Reshaping a nanobody against a BrnT family toxin

The target is a BrnT family toxin from Bradymonadales: MDTGYIWDERKYLMVQEKHGVTFAEVVDVMESEVSMYFEDPQGNPGRDMCVGPTKEGRMLQVIISDEDLPLYRIVTAFPASKEWQDEFKH

The starting binder is a nanobody, numbered sequentially along its chain: QVQLQESGGGLVQAGGSLTLSCAVSGLTFRRYAMGWFRQAPGKEREFVAAILPIRGRTYYTDSVKGRFTISRDNAKNTVFLQMNSLKPEDTAVYYCAAARNYRVDLINTEDLYDYWGQGTQVTVSS

This is the structural model for those sequences.
Amino acid sequence: MDTGYIWDERKYLMVQEKHGVTFAEVVDVMESEVSMYFEDPQGNPGRDMCVGPTKEGRMLQVIISDEDLPLYRIVTAFPASKEWQDEFKH
Amino acid sequence: QVQLQESGGGLVQAGGSLTLSCAVSGLTFRRYAMGWFRQAPGKEREFVAAILPIRGRTYYTDSVKGRFTISRDNAKNTVFLQMNSLKPEDTAVYYCAAARNYRVDLINTEDLYDYWGQGTQVTVSS
């Protein structure tokens, strides 16, 4: 079964307007060989956080959900905070 | 209480095959990266293979590529290592390990893994 990503259109447009993050950038992060995976810092059940770079080096935090498997739902995405950028260097 | 229990080890002739299993309890298995490591007598423990929870991506040490296959069954909370074309050099105690938080580029690093099984012996005779 093929794995893919879905993002609610309304939520995507809000994220794009607020942060300038595109779906292609999120896929870059999800497929990067250097990305880190953590439990969602907000403690939401069923969610994980991926932290990593786009192909152009922009660091993102991406929240994903497994509620729609086999498709991974992108819940939200935004530029990584300084604290998470620092975690990446360690 | 988290438990990882390996099984399927044994004595096999060179060129033979074995399947190792690792049954996992006490954690939300589908969210964990799973790895296999091995330790031969007199050597440091080394990475063999890993499988990520997301997209099922797999990683292998060079010496086992094409011969070993890692897989997982999330419904059974079990990770497997199919070992084909076994060589005497594959003789070792094999350990399964689990990581909740990980970096993809460090998946071969022991320190990443929080939980470890007790190991199962694989012996490959000439």

All structures and binding outcomes here are model predictions, and experiments might show something different.

Round 1 makes two replacements in the binder's CDR3 loop: R to S at position 100 and D to Q at position 105. R100 forms salt bridges with the target's E39 and D48, while D105 has a backbone hydrogen bond with target E33 and rests against V34. Is this variant a weaker or stronger partner?

Result: Much weaker, the prediction says, with no reliable bound pose. Losing a positive charge beside acidic residues is a plausible cause, though the two replacements cannot be separated.

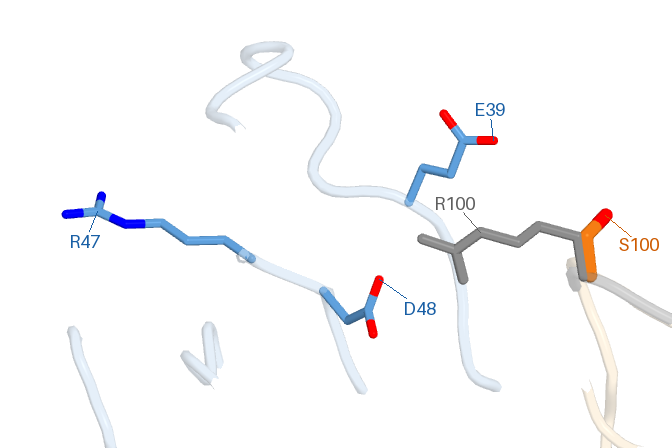
R to S at position 100 near target E39, R47 and D48, overlaid on the earlier pose, with the old side chain gray, the new one orange and target residues blue. Each close-up shows one of several predicted models, with close polar atoms joined by dashes; the text counts only contacts that most of the models share.

Round 2 tries Y to W at position 102 in CDR3. Y102 lies against Y37, on a target strand, and their backbones hydrogen bond. Could this weaken the interaction?

Result: Yes, it is predicted to, and the binder's placement becomes uncertain. Tryptophan is still aromatic, but its larger ring system may not fit here.

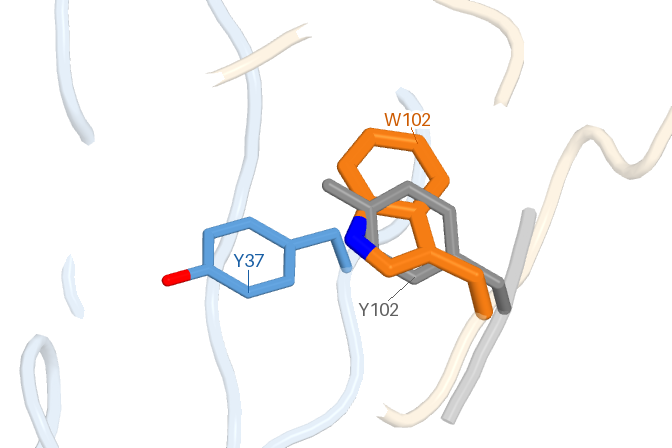
Y to W at position 102, with target Y37.

Round 3 tests N to F at position 101 in CDR3. N101 touches the target's F38 and hydrogen bonds to the backbone of E39. How does the variant stack up against the parent, the best design so far?

Result: Far behind in predicted binding, without a convincing pose. Phenylalanine's side chain cannot hydrogen bond and probably crowds the target strand.

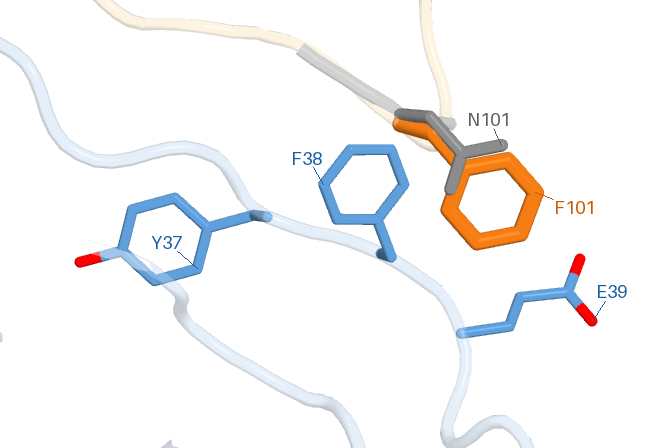
N to F at position 101, overlaid on the earlier pose near target Y37, F38 and E39.

Round 4 introduces L to R at position 106, a CDR3 site with no consistent target contact. Does this undermine what the parent does well?

Result: No, it improves predicted binding and becomes the parent. R106 hydrogen bonds to the backbone of H90, the target's C-terminal residue. A long, polar side chain seems to reach a partner that leucine cannot use.

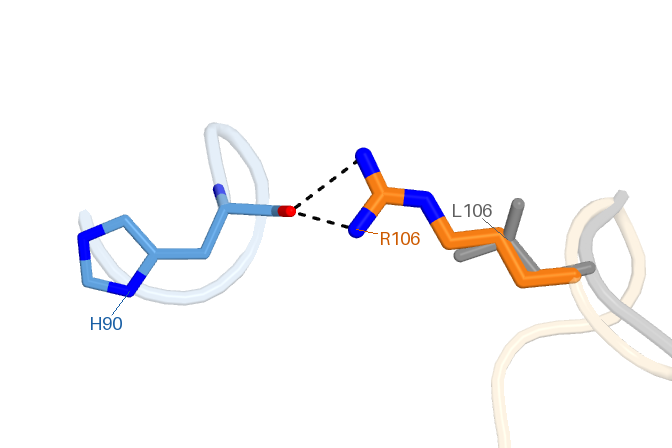
L to R at position 106, with target H90.

Round 5 combines R to V at position 31, N to M at position 101, Y to D at position 102 and R to T at position 106. R31, in CDR1, touches target G46 and forms a salt bridge with D66. The others hold the target's Y37 to E39 strand and H90. Does this raise, lower or preserve binding?

Result: It sharply lowers predicted binding, and no dependable pose emerges. Several anchors change together, so none can take the blame alone.

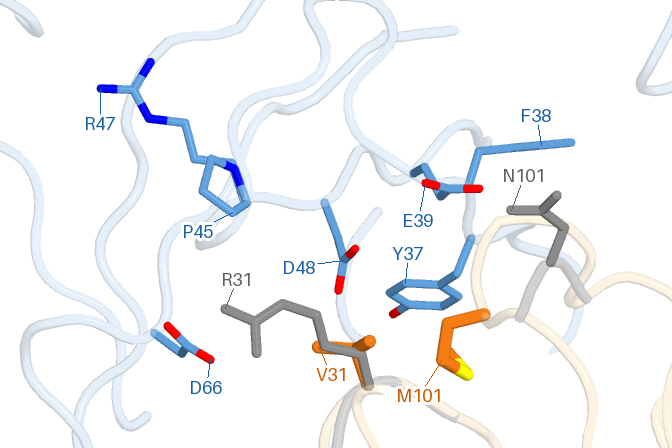
R to V at position 31 and N to M at position 101, overlaid on the earlier pose near target Y37 to E39, R47, D48 and D66.

Round 6 pairs Y to F at position 102 with D to R at position 105. The old residues meet the target at Y37 and at E33 and V34, respectively. Would this tighten or loosen the grip?

Result: Loosen it, by prediction. Both positions keep their contacts, and R105 adds a hydrogen bond to the target's F88 backbone. However, binder R103 shifts from F88 to E87, and binder R57 and Y59 lose their bonds to target E33. Those losses may outweigh the gains.

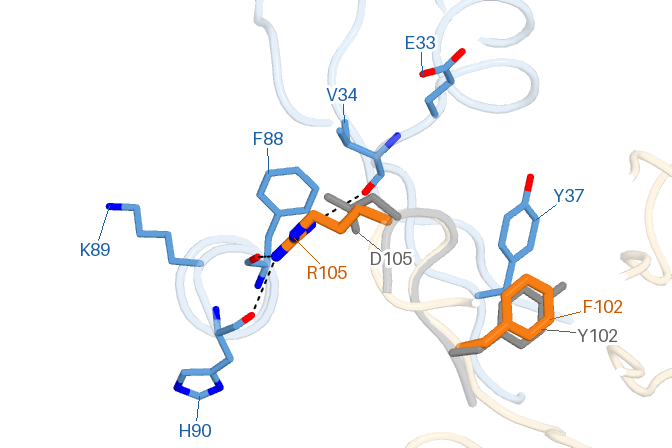
D to R at position 105 and Y to F at position 102, with target E33, V34, Y37 and F88.

Round 7 brings R to Y at position 30 in CDR1, R to G at position 55 and G to D at position 56 in CDR2, and T to L at position 109 in CDR3. R30 and R55 form salt bridges with target D66 and E31, respectively, while the other two have no regular contact. Is this a weaker or stronger partner?

Result: Stronger in the model, and all four carry forward. Y30 hydrogen bonds to target D66 and lies against it and L69, while G55 makes a backbone hydrogen bond to T3. D56 and L109 gain no lasting contact. Binder R57 now bonds to the target's M30 backbone, and binder Y59 leans on E33. Better packing may repay the lost salt bridges, but no replacement is isolated.

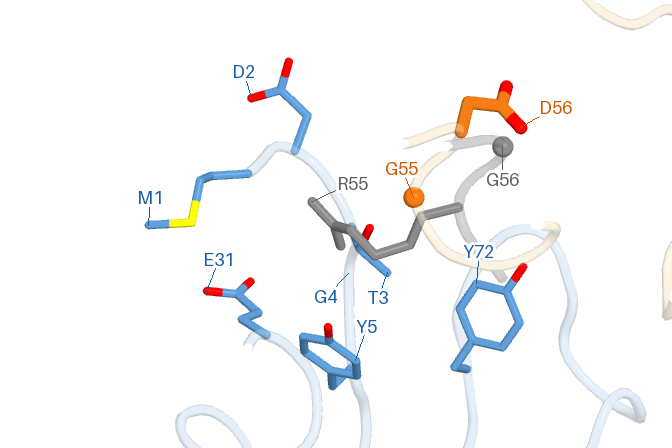
R to G at position 55 and G to D at position 56, with target M1 to Y5, E31 and Y72.

Round 8 makes D to G at position 105 and L to D at position 112, both in CDR3. D105 meets target E33 and V34, while L112 has no stable contact. Could this weaken the interaction?

Result: Unlikely; it is predicted to strengthen it, making this the new parent. G105 gives up V34 but keeps the backbone bond with E33, and D112 has no steady partner. Binder R103 trades target F88 for a salt bridge with E87, and binder R31 moves its hydrogen bond from the G46 backbone to that of R47. Removing a negative charge near E33 may help, though either replacement could be responsible.

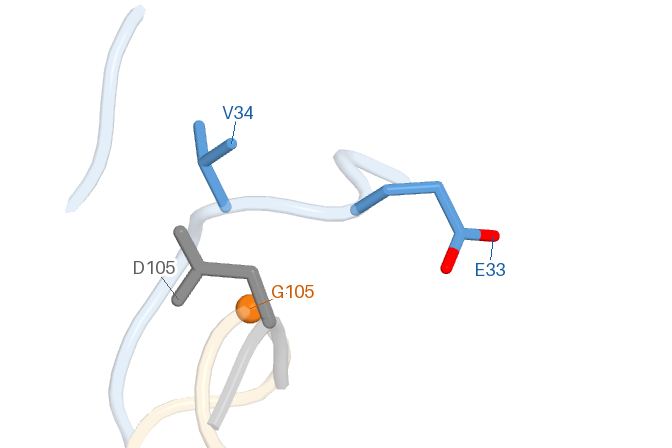
D to G at position 105, with target E33 and V34.

Round 9 tries G to D at position 55, D to M at position 56, N to S at position 101 and R to T at position 106. G55 only grazes target T3 and Y72, and D56 has no regular partner. N101 and R106 bond to the target backbone at E39 and H90. How does this compare with the parent?

Result: Behind it in predicted binding. S101 still touches F38, but the bonds to E39 and H90 disappear, perhaps because the shorter side chains cannot reach. D55 and M56 add little, and binder R31 loses its hold on target G46 to D48.

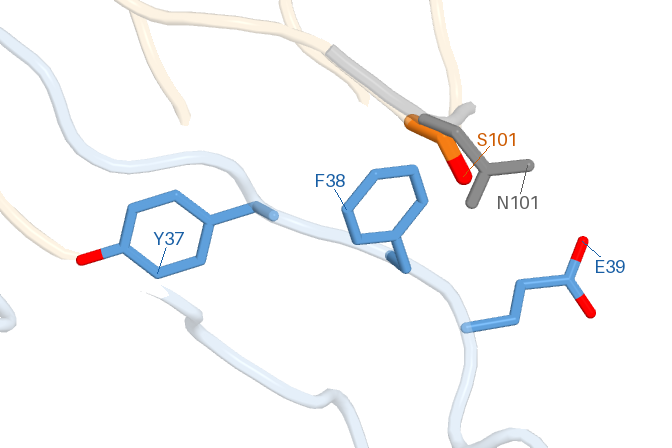
N to S at position 101, with target Y37, F38 and E39.

Round 10 tests G to M at position 105, where glycine bonds backbone to backbone with target E33. Does this undermine the parent?

Result: Yes, predicted binding falls. M105 touches target V34 but loses the E33 bond, apparently a poor trade. Size alone does not explain that loss, since arginine here keeps the bond.

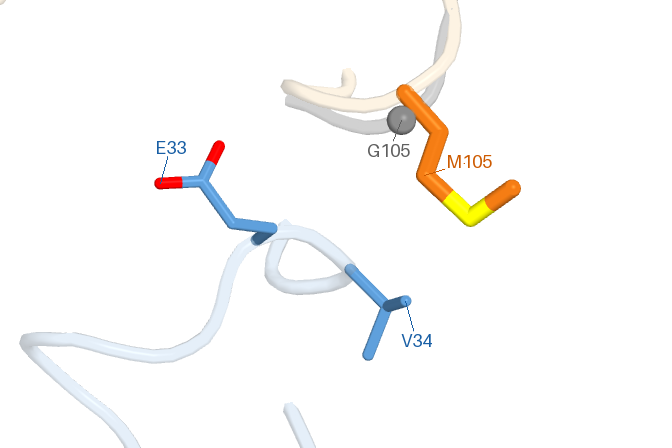
G to M at position 105, with target E33 and V34.

Round 11 takes Y to D at position 102 by itself, changing the residue paired with target Y37. Does this raise, lower or preserve binding?

Result: It greatly lowers predicted binding and leaves the pose unresolved. Aspartate removes the ring and brings negative charge toward an acidic surface, and both probably hurt.

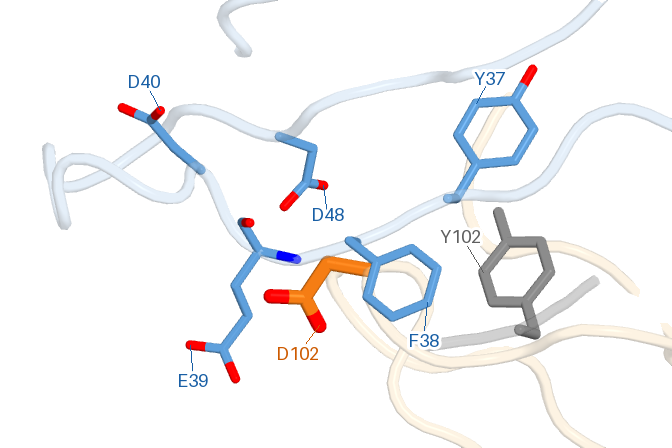
Y to D at position 102, overlaid on the earlier pose near target Y37 to D40 and D48.

Round 12 combines Y to R at position 30, G to R at position 55, Y to F at position 102 and R to L at position 106. In that order, the old residues hold target D66, brush T3 and Y72, pair with Y37 and bond to H90. Would this tighten or loosen the grip?

Result: Loosen it considerably, the model suggests. R30 and R55 restore the salt bridges to D66 and E31, R55 also engages T3 and Y5, and F102 keeps Y37. But L106 drops H90, and the bonds from binder R31 to target R47 and from binder R103 to target E87 vanish. The contacts do not fully explain so large a fall.

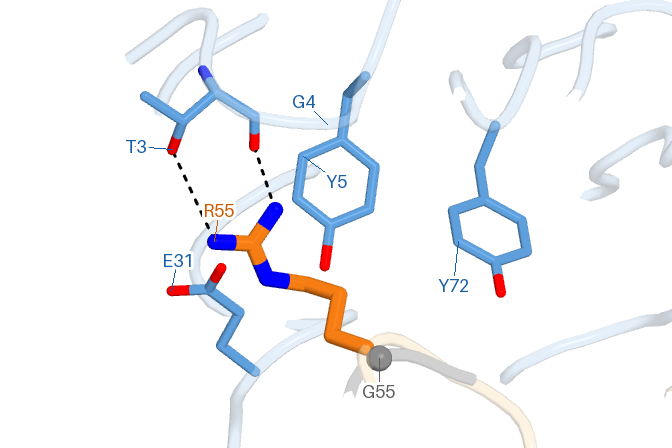
G to R at position 55, with target T3, Y5, E31 and Y72.

Round 13 makes V to H at position 104 in CDR3. V104 nestles among target E33, S35 and Y37 and shares a backbone hydrogen bond with S35. Is this a weaker or stronger partner?

Result: Far weaker by prediction, with no trustworthy pose. A larger, polar ring probably suits this snug site less well than compact valine.

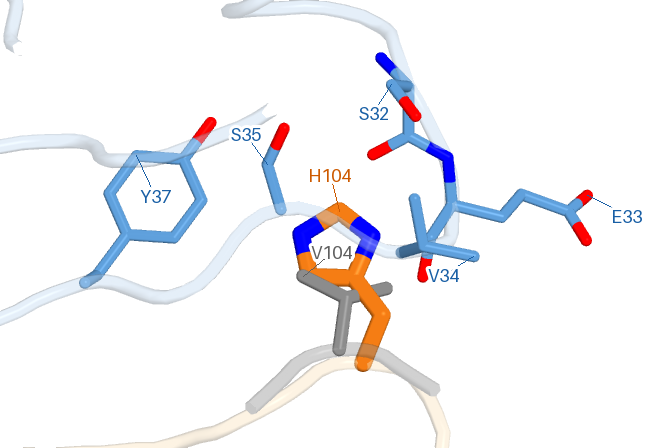
V to H at position 104, with target S32 to S35 and Y37.

Round 14 tries R to H at position 31. R31 touches target G46, bonds to the R47 backbone and forms salt bridges with D48 and D66. Could this weaken the interaction?

Result: Unlikely; predicted binding stays about the same, and the parent is kept. H31 touches G46 and both packs against and hydrogen bonds to D48 and D66, while binder I54 gains contact with target M30 and I64. Hydrogen bonds seem able to stand in for the salt bridges.

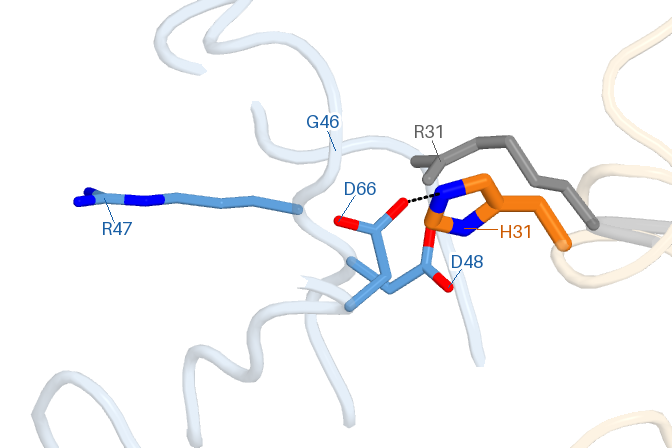
R to H at position 31, with target G46, R47, D48 and D66.

Round 15 pairs R to L at position 31 with N to H at position 101. R31 holds target G46 to D48 and D66, and N101 holds F38 and E39. How does this fare against the parent?

Result: Far behind in the prediction, with no settled pose. Leucine cannot bond to the aspartates, and histidine may be too bulky at 101. Either could account for the fall.

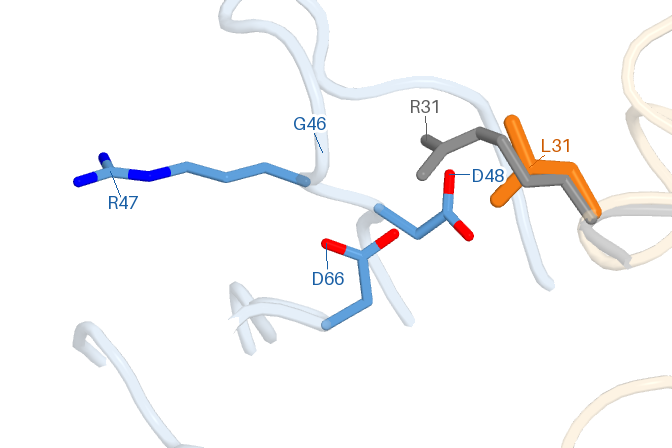
R to L at position 31, overlaid on the earlier pose near target G46, R47, D48 and D66.

Round 16 brings Y to R at position 30, G to S at position 55, T to Q at position 58 in CDR2 and R to Y at position 106. Y30 holds target D66, G55 skims T3 and Y72, T58 has no consistent contact, and R106 bonds to H90. Does this undermine the parent?

Result: Yes, predicted binding drops steeply. R30 forms a salt bridge with D66 and touches L69, S55 and Q58 contribute little, and Y106 loses H90. Binder I54 gains contacts, but binder R31, P53 and R57 lose hydrogen bonds to target R47, Y72 and M30, respectively. The damage seems spread across the loops.

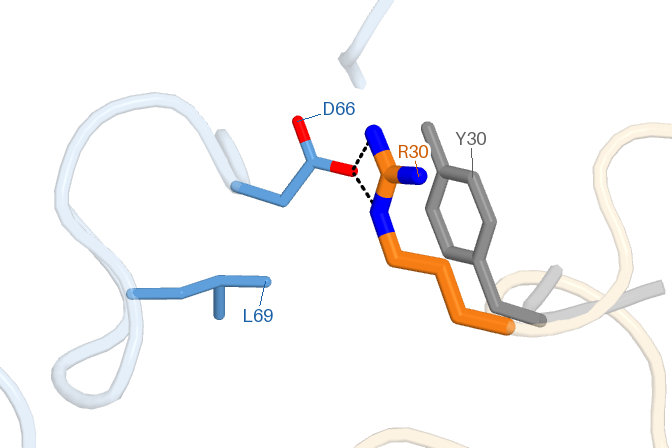
Y to R at position 30, with target D66 and L69.

Round 17 combines R to N at position 31, G to T at position 55, Y to T at position 102 and R to K at position 106. The old residues meet the target around D48 and D66, lightly at T3 and Y72, at Y37 and at H90, respectively. Does this raise, lower or preserve binding?

Result: It lowers predicted binding greatly, and the complex has no clear arrangement. Losing the ring at 102 is a likely contributor, though the other replacements may matter too.

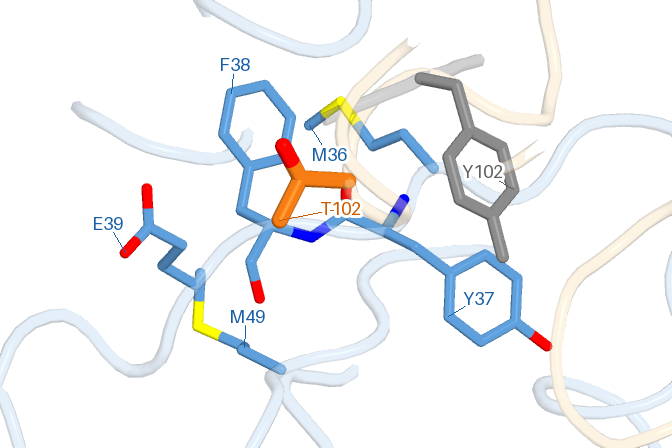
Y to T at position 102, overlaid on the earlier pose near target M36 to E39 and M49.

Round 18 tests Y to M at position 102, again changing the partner of target Y37. Would this tighten or loosen the grip?

Result: Loosen it greatly in the model, which finds no credible pose. Methionine is hydrophobic but flexible, suggesting that this site needs a flat ring of the right size.

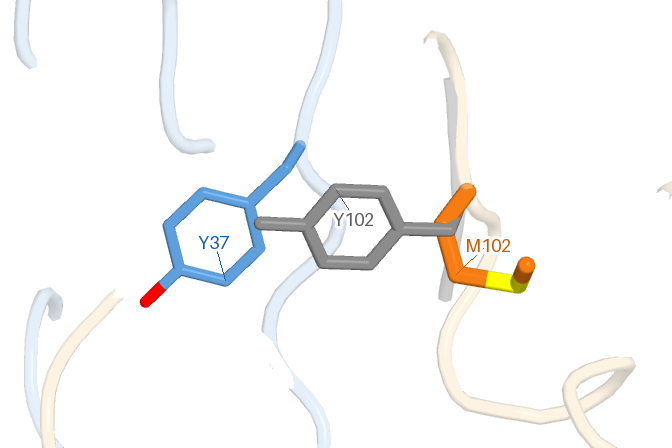
Y to M at position 102, with target Y37.

The best design comes from round 8 and also carries the replacements from rounds 4 and 7. It has a confidently modelled interface and far better predicted binding than the start: QVQLQESGGGLVQAGGSLTLSCAVSGLTFYRYAMGWFRQAPGKEREFVAAILPIGDRTYYTDSVKGRFTISRDNAKNTVFLQMNSLKPEDTAVYYCAAARNYRVGRINLEDDYDYWGQGTQVTVSS

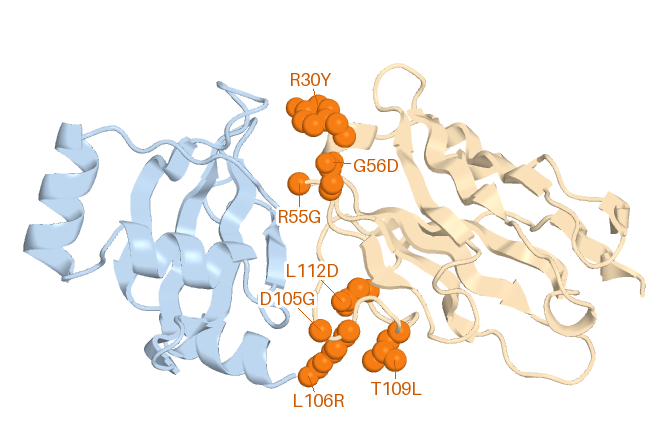
The final complex, with the target pale blue, the binder pale orange and side chains that differ from the start as orange spheres.

The predictions favor a CDR3 that runs along target residues E33 to E39, secured by backbone hydrogen bonds. On the binder, that means a small hydrogen-bonding asparagine at 101, tyrosine at 102 and compact valine at 104. Phenylalanine at 102 keeps the local contacts but appears only in variants that fall behind. At 105 the backbone bond seems to matter more than side-chain packing, and the best design uses glycine.

Around this core, the predictions favor positive charges and hydrogen bond donors facing the target's acidic residues. Binder R100 meets D48, R103 meets E87, R57 and Y59 meet E33, and Y30 meets D66. Position 31 takes arginine or histidine against D48 and D66, and arginine at 106 reaches the H90 backbone. Binder P53 and I54 complete the interface at target Y72 and Y37.

The replacements to avoid, by these predictions, are bulky residues at 101 or 104, tryptophan or non-aromatic residues at 102, and any that give up the bonds to target E33 or H90. More salt bridges are not automatically better, since the variants restoring arginine at 30 or 55 trail the parent, albeit with other replacements alongside.